Scientist: The target is a DUF3907 domain-containing protein from Paenibacillaceae, with this sequence: MPSANVKALAESSRDKLKAAIDPLETFLNGHALPQLVAEDNAESFYAGLLSDLRHLLVFSEVSYEKLGALLRRPNFDEKAAERSLYEVYHYCVNAFFYPKNEGYSEDGRYAYTGQDAIRFRAKPVRAARDLVLGVSRVYEELREDLAYYESEYLIQCRLQSK

The starting minibinder is: MSLVELLYKVLDDYYDILDMLLEEEIDEEKFEKVLKTFEEAIEVFEENIDKFDEDTVERVKQFKERVERVRKIYKRLLEAES

Predicted starting complex, target first:
Amino acid sequence: MPSANVKALAESSRDKLKAAIDPLETFLNGHALPQLVAEDNAESFYAGLLSDLRHLLVFSEVSYEKLGALLRRPNFDEKAAERSLYEVYHYCVNAFFYPKNEGYSEDGRYAYTGQDAIRFRAKPVRAARDLVLGVSRVYEELREDLAYYESEYLIQCRLQSK
Amino acid sequence: MSLVELLYKVLDDYYDILDMLLEEEIDEEKFEKVLKTFEEAIEVFEENIDKFDEDTVERVKQFKERVERVRKIYKRLLEAES
Repeated sequence: MPSANVKALAESSRDKLKAAIDPLETFLNGHALPQLVAEDNAESFYAGLLSDLRHLLVFSEVSYEKLGALLRRPNFDEKAAERSLYEVYHYCVNAFFYPKNEGYSEDGRYAYTGQDAIRFRAKPVRAARDLVLGVSRVYEELREDLAYYESEYLIQCRLQSK
Repeated sequence: MSLVELLYKVLDDYYDILDMLLEEEIDEEKFEKVLKTFEEAIEVFEENIDKFDEDTVERVKQFKERVERVRKIYKRLLEAES
């Protein structure tokens, strides 16, 4: 059962989302599909990667705004905050680790104790590689912090509804 | 509806429009109608800005910034899906 921890979790999740939003926005504003495919025949890969990163940015921005709005209210609504944290897990964390177009994935073969590894389906330009690896730490931390919201939250909601 | 009542209504509706951006399929006609209503409300608020106290003026400014951000996010979502 969540306690005073829900507000602290909402605050930390909002701050972590912001840390990912800024580099995502900078990358997406600075890199169009023609610029990325200028070197080779990887159009399908980059089109899918850009689409997935744009969705990730949208979901992260929406979640950031919702958490911010809840935290600015004079009375903290714990139930609304938990719904937003559930959304962070299922729209932001999952959007990062399970991209719809599968341009990259976690590679368990190279993830030694405590180490995360991202494998791309095609060799990305350095800017794209550095972006995905750079924000991966944010979504890793959110996944750990919000583990309750992966599945346990809905179970508890069902039990409380009687 | 008074100007203050309108302001509180659109501030509440802002939270709901954010939920629309998370939906698997956005009802674009409904979304644009709501967003147009916000933009029209902002015009009314700005035409009457001298009638608000300082706290309310700040709320109007913040609401305008939020509406501009929602439109930017919506454009980005459409790009991601095209």

All structures and binding changes here come from computational predictions, not measurements. What does the binder change R76K do?

Colleague: It is predicted to impair binding. Binder R76 forms salt bridges with target E25 and E61 and rests against L57 and V58. The variant has no reliable pose, but lysine may be unable to span both acids as arginine does.

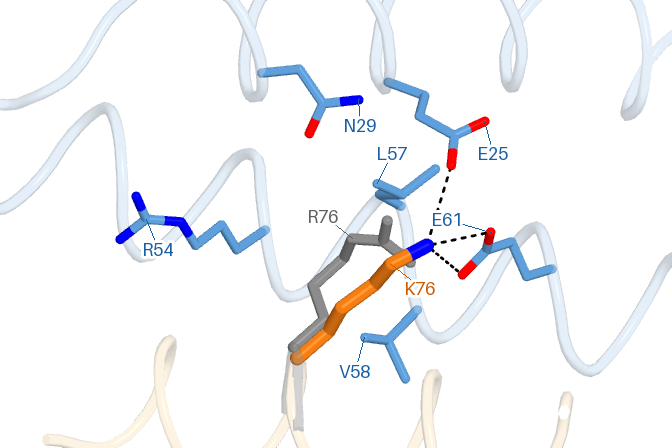
R76K is shown near target E25 and E61, with the old side chain gray, the new one orange and target residues blue. Here and below, any dashes link polar atoms that lie close in one sampled model; the description keeps to bonds found in a majority of the models.

Scientist: What about A80Q?

Colleague: That ranks worse. Binder A80 lies against target R54 and H55, and its backbone hydrogen-bonds to S51. Glutamine may fit less neatly, though the variant's placement is too uncertain to tell.

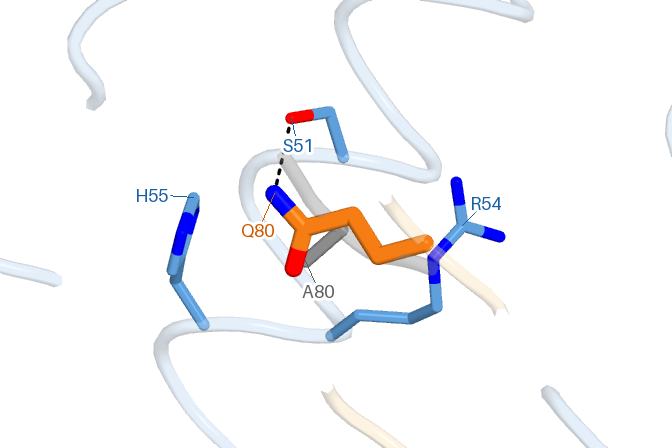
A80Q is shown beside target S51, R54 and H55.

Scientist: How does Y8A+D19L+R59D+R76K fare?

Colleague: Predicted binding is reduced, and no dependable pose emerges. It repeats R76K and removes the acid that pairs with target K66, while binder Y8 and R59 have no steady contacts to lose. The individual costs cannot be separated.

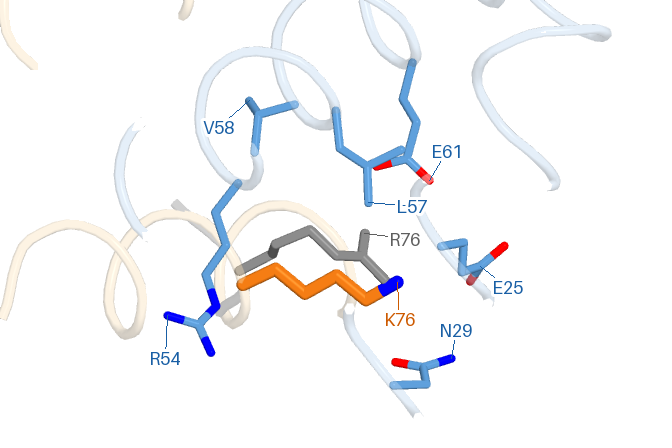
R76K is overlaid on the parent's pose near target E25 and E61.

Scientist: And Y14W+Y15E+R69D+K72A?

Colleague: It ranks far worse. In the parent sequence, Y14 and R69 bond to target E65, Y15 covers target K66, A69 and L70, and K72 pairs with target E25. The new contacts are uncertain, but losing both positive charges and placing an acid near E65 plausibly contribute.

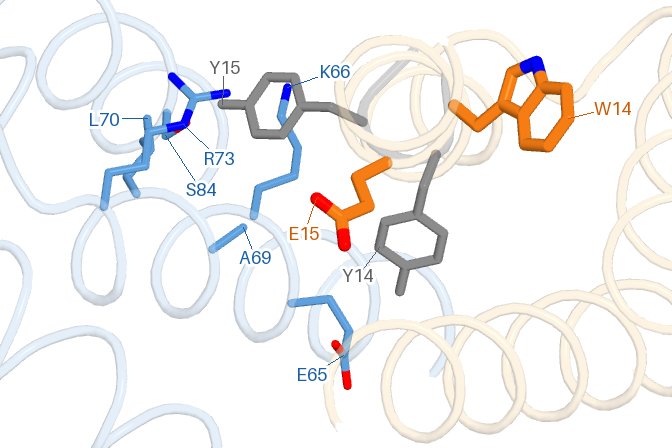
Y15E and Y14W are overlaid on the parent's pose near target E65, K66 and L70.

Scientist: What happens with Y15R+L22M+R69Q+L77I?

Colleague: It is expected to hurt. All four positions touch the target, including L22 against target V62, E87 and Y91, and L77 against target V58. With no trustworthy pose for the variant, no single change can be blamed.

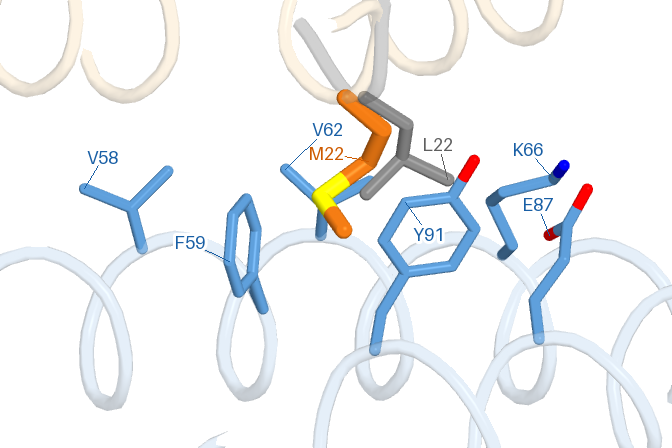
L22M is overlaid on the parent's pose near target V62, E87 and Y91.

Scientist: What does R59E do alone?

Colleague: It is predicted to improve binding, and becomes the parent sequence. Neither side chain at this helix 3 position steadily touches the target. Elsewhere, binder D12 gains a salt bridge to target R73, and binder Y15 hydrogen-bonds to R73 and the target's A69 backbone. The charge reversal may suit the target's positive R72 and R73 from a distance.

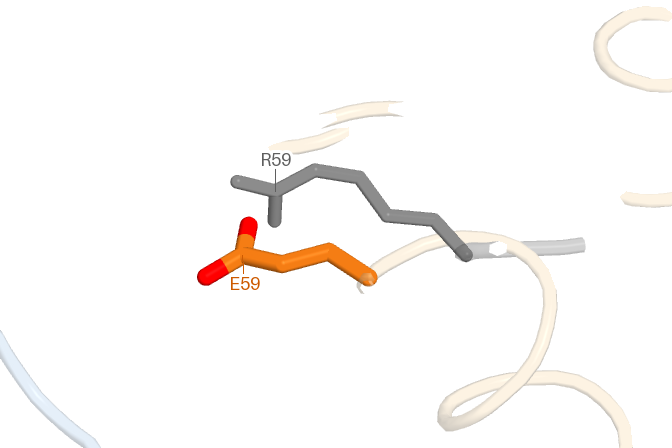
R59E is shown with no target residue close enough to draw.

Scientist: How about R69G?

Colleague: It is expected to reduce affinity. Binder R69 lies along target E65 and forms a salt bridge with it. Glycine keeps neither contact and may also loosen helix 3.

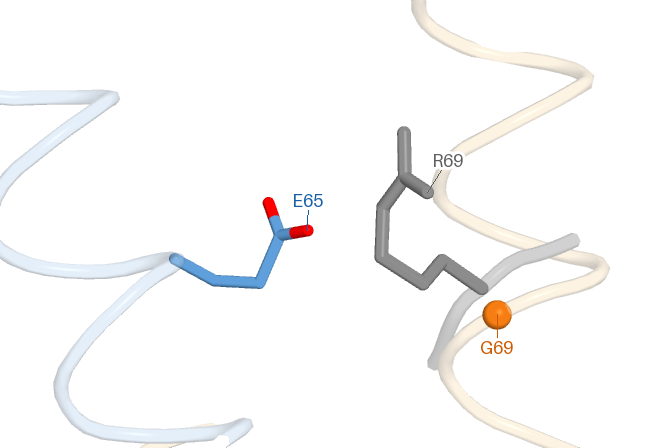
R69G is shown beside target E65.

Scientist: And Y15M, in helix 1?

Colleague: Predicted binding is improved, so the change is kept. Tyrosine touches target A69, L70 and R73, whereas methionine gives up the hydrogen bonds and settles against K66 and L70. Binder E59 also gains a salt bridge to target R72. A flexible nonpolar chain may fit this patch better than a ring.

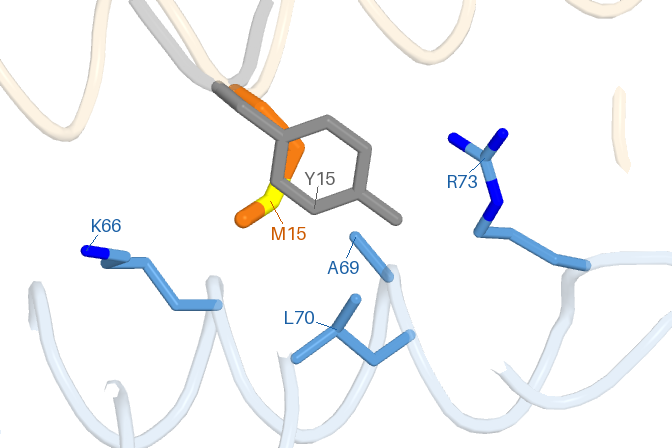
Y15M is shown among target K66, A69, L70 and R73.

Scientist: What does the loop change E24Q do?

Colleague: It is expected to help, and joins the parent sequence. Glutamate makes no lasting contact, while glutamine hydrogen-bonds to target H55 and leans on F59. A neutral amide is probably easier to accommodate beside that aromatic surface.

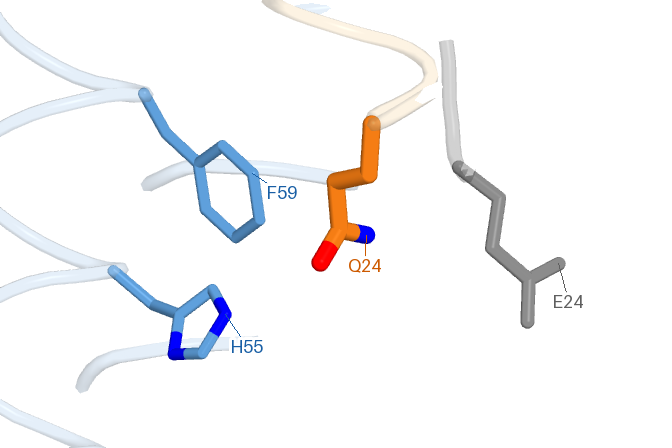
E24Q is shown beside target H55 and F59.

Scientist: What about L21W?

Colleague: It ranks far worse. Both side chains touch target V62, but binder L18 loses contact with target E65, and binder A80 loses its bond to target S51. Although binder M15 picks up target A69, the bulky ring seems to disturb how the helices sit.

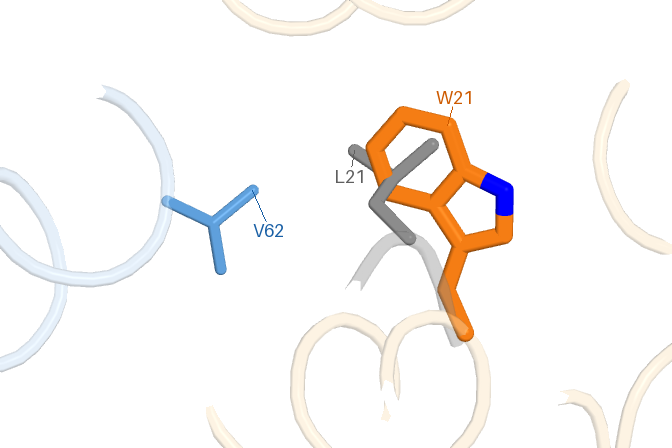
L21W is shown against target V62.

Scientist: How does the trial of M15D+K72H+E79W+A80W go?

Colleague: Predicted binding is reduced. D15 trades nonpolar packing for a salt bridge to target R73, and H72 holds target E25 by a hydrogen bond instead of a salt bridge. W80 reaches target L28, R54 and L57, while W79 finds no steady partner. Binder D12 and E59 lose their salt bridges too, so the losses apparently outweigh the gains.

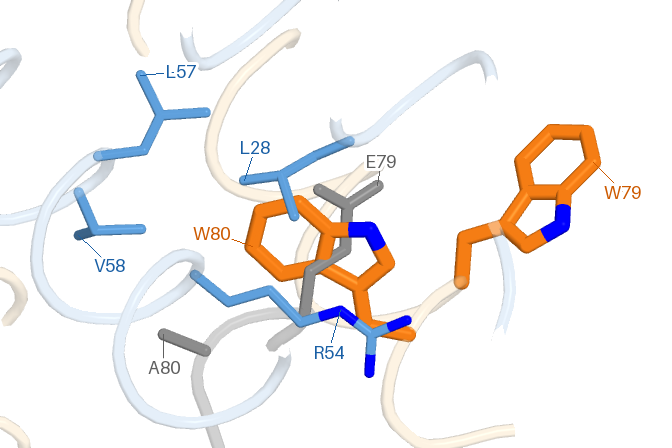
A80W and E79W are shown near target L28, R54 and L57, with the parent overlaid on the new pose.

Scientist: And M15V?

Colleague: It ranks worse. Methionine reaches target K66 and L70, but valine only grazes K66 and A69. Being nonpolar seems insufficient without the length.

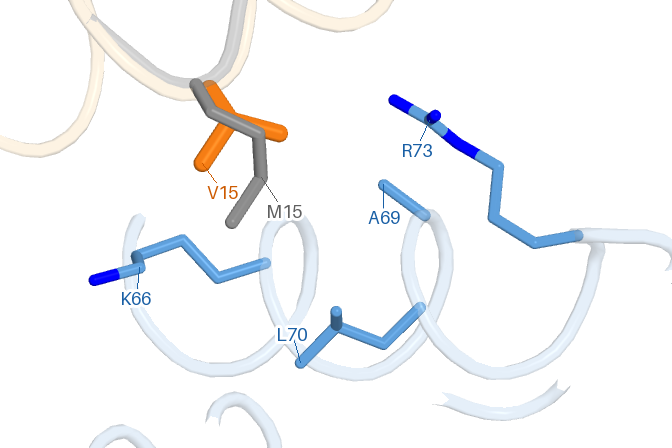
M15V is shown near target K66, A69 and L70.

Scientist: What comes of L11Q+Q62E+R66Q+E81N?

Colleague: It is expected to enhance affinity, and all four changes carry forward. E62 gains contact with target R72, and R66Q removes a positive charge near that same arginine. Position 11 still brushes target R73, and position 81 still hydrogen-bonds to target H55. Better charge matching around R72 is a plausible reason, but no change is isolated.

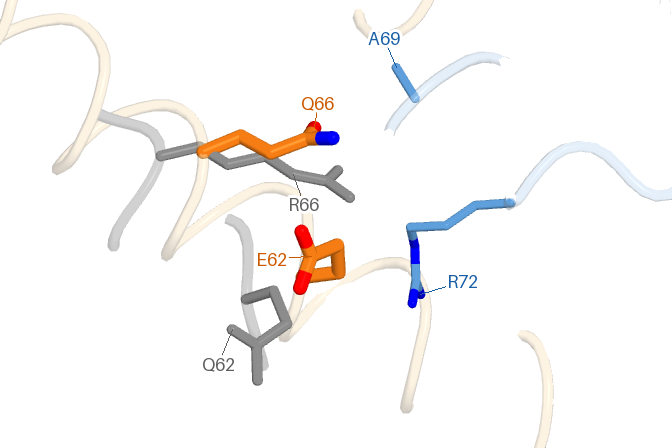
R66Q and Q62E are shown near target A69 and R72.

Scientist: What about I49V, in helix 2?

Colleague: It is predicted to impair binding. Neither residue has a steady target contact, so the contacts do not explain this.

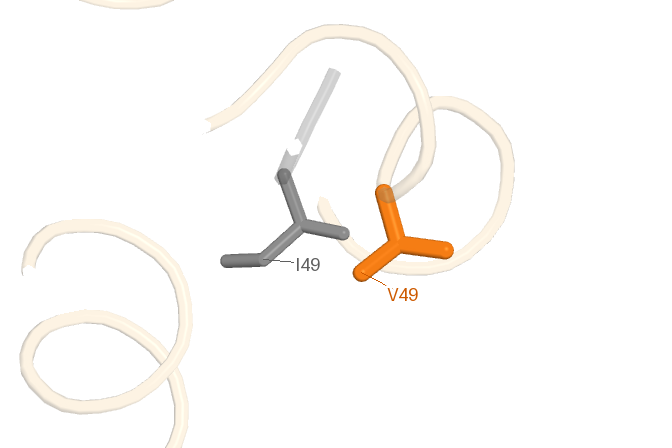
I49V is shown with no target residue near enough to draw.

Scientist: And D19R+Q66Y+R69F+I73N?

Colleague: Predicted binding is greatly reduced, with no reliable pose. The changes remove the salt-bridge partners of target K66 and E65 and replace the isoleucine lying against target E61. Binder R19 might also repel K66, though its share is unknown.

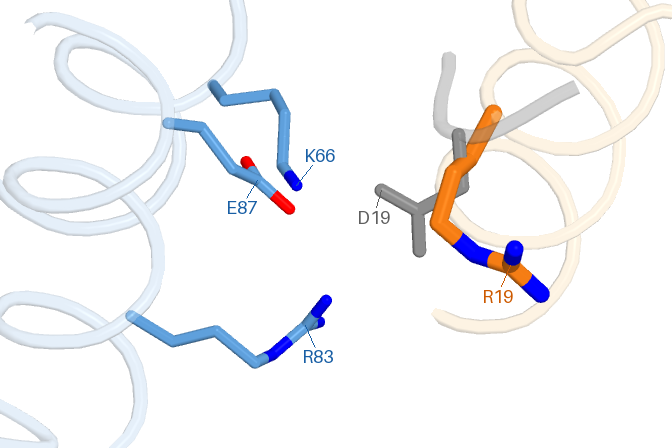
D19R is overlaid on the parent's pose near target K66, R83 and E87.

Scientist: How does I49K compare with the parent sequence?

Colleague: It ranks worse, again without a target contact to explain it. Since valine also loses ground, isoleucine may support the binder's own fold.

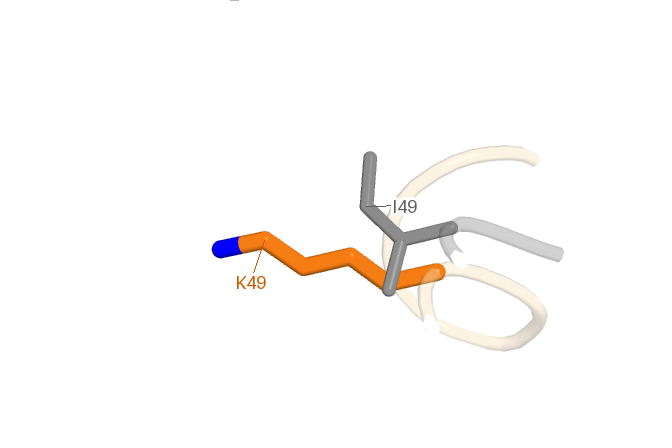
I49K is shown with the parent overlaid on the new pose and no target residue nearby.

Scientist: What does M15D do by itself?

Colleague: It is expected to hurt badly. Aspartate abandons the packing against target K66 and L70 and pairs with R73, while binder D12 loses its own bridge to R73. The binder seems to sacrifice packing merely to exchange one salt bridge for another.

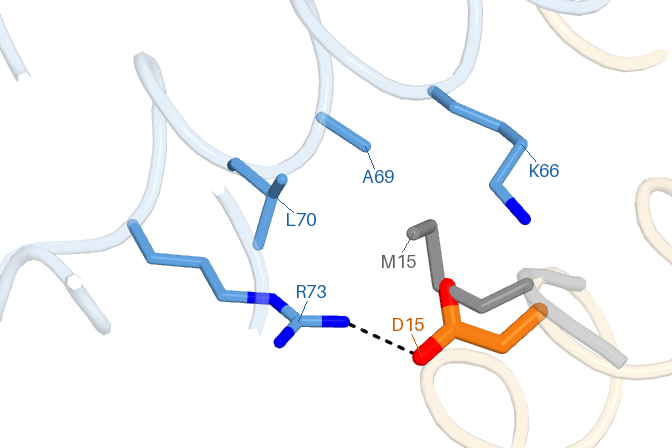
M15D is shown near target K66, L70 and R73.

Scientist: And M15Y+D19S+Q24P+E79A?

Colleague: It is expected to reduce affinity. Y15 still covers target K66 and L70 and adds a hydrogen bond to S84. However, S19 offers K66 a hydrogen bond in place of a salt bridge, P24 leaves target F59, and binder L18 loses target V62. Position 79 has no steady contact either way. Several losses may add up.

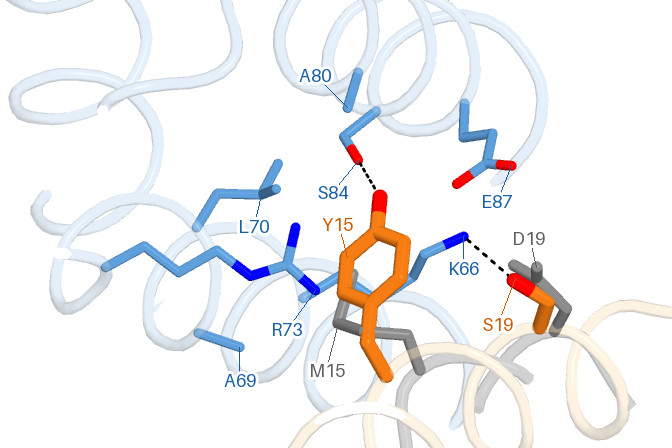
M15Y and D19S are shown near target K66, L70 and S84.

Scientist: Which design ranks best overall?

Colleague: The one carrying L11Q+Y15M+E24Q+R59E+Q62E+R66Q+E81N. It ranks far better than the start and has a confidently predicted interface: MSLVELLYKVQDDYMDILDMLLEQEIDEEKFEKVLKTFEEAIEVFEENIDKFDEDTVEEVKEFKEQVERVRKIYKRLLEANS

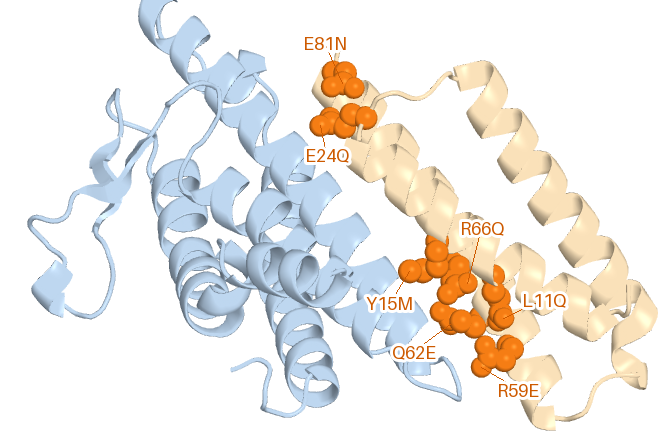
The final complex is shown with the target pale blue, the binder pale orange and side chains that differ from the start as orange spheres.

Scientist: So what does this target want from a binder?

Colleague: The predictions favor a nonpolar center. Binder L18, L21 and L22 gather around target V62, L77 meets target V58, and a long, flexible methionine at 15 covers target K66 and L70. At one edge, they favor a small A80 and a neutral Q24, near target H55 and F59 respectively.

Around that center, they favor matched charges. Binder R69, K72 and R76 face the target's acidic E65, E25 and E61, while binder D12, D19 and E59 pair with target R73, K66 and R72. The best design also has acidic E62 and neutral Q66 near target R72.

They disfavor tryptophan at binder position 21, a short or acidic residue at 15, and replacing the arginines at 69 and 76, even with lysine at 76. Binder I49 also appears worth keeping, although it lies away from the target.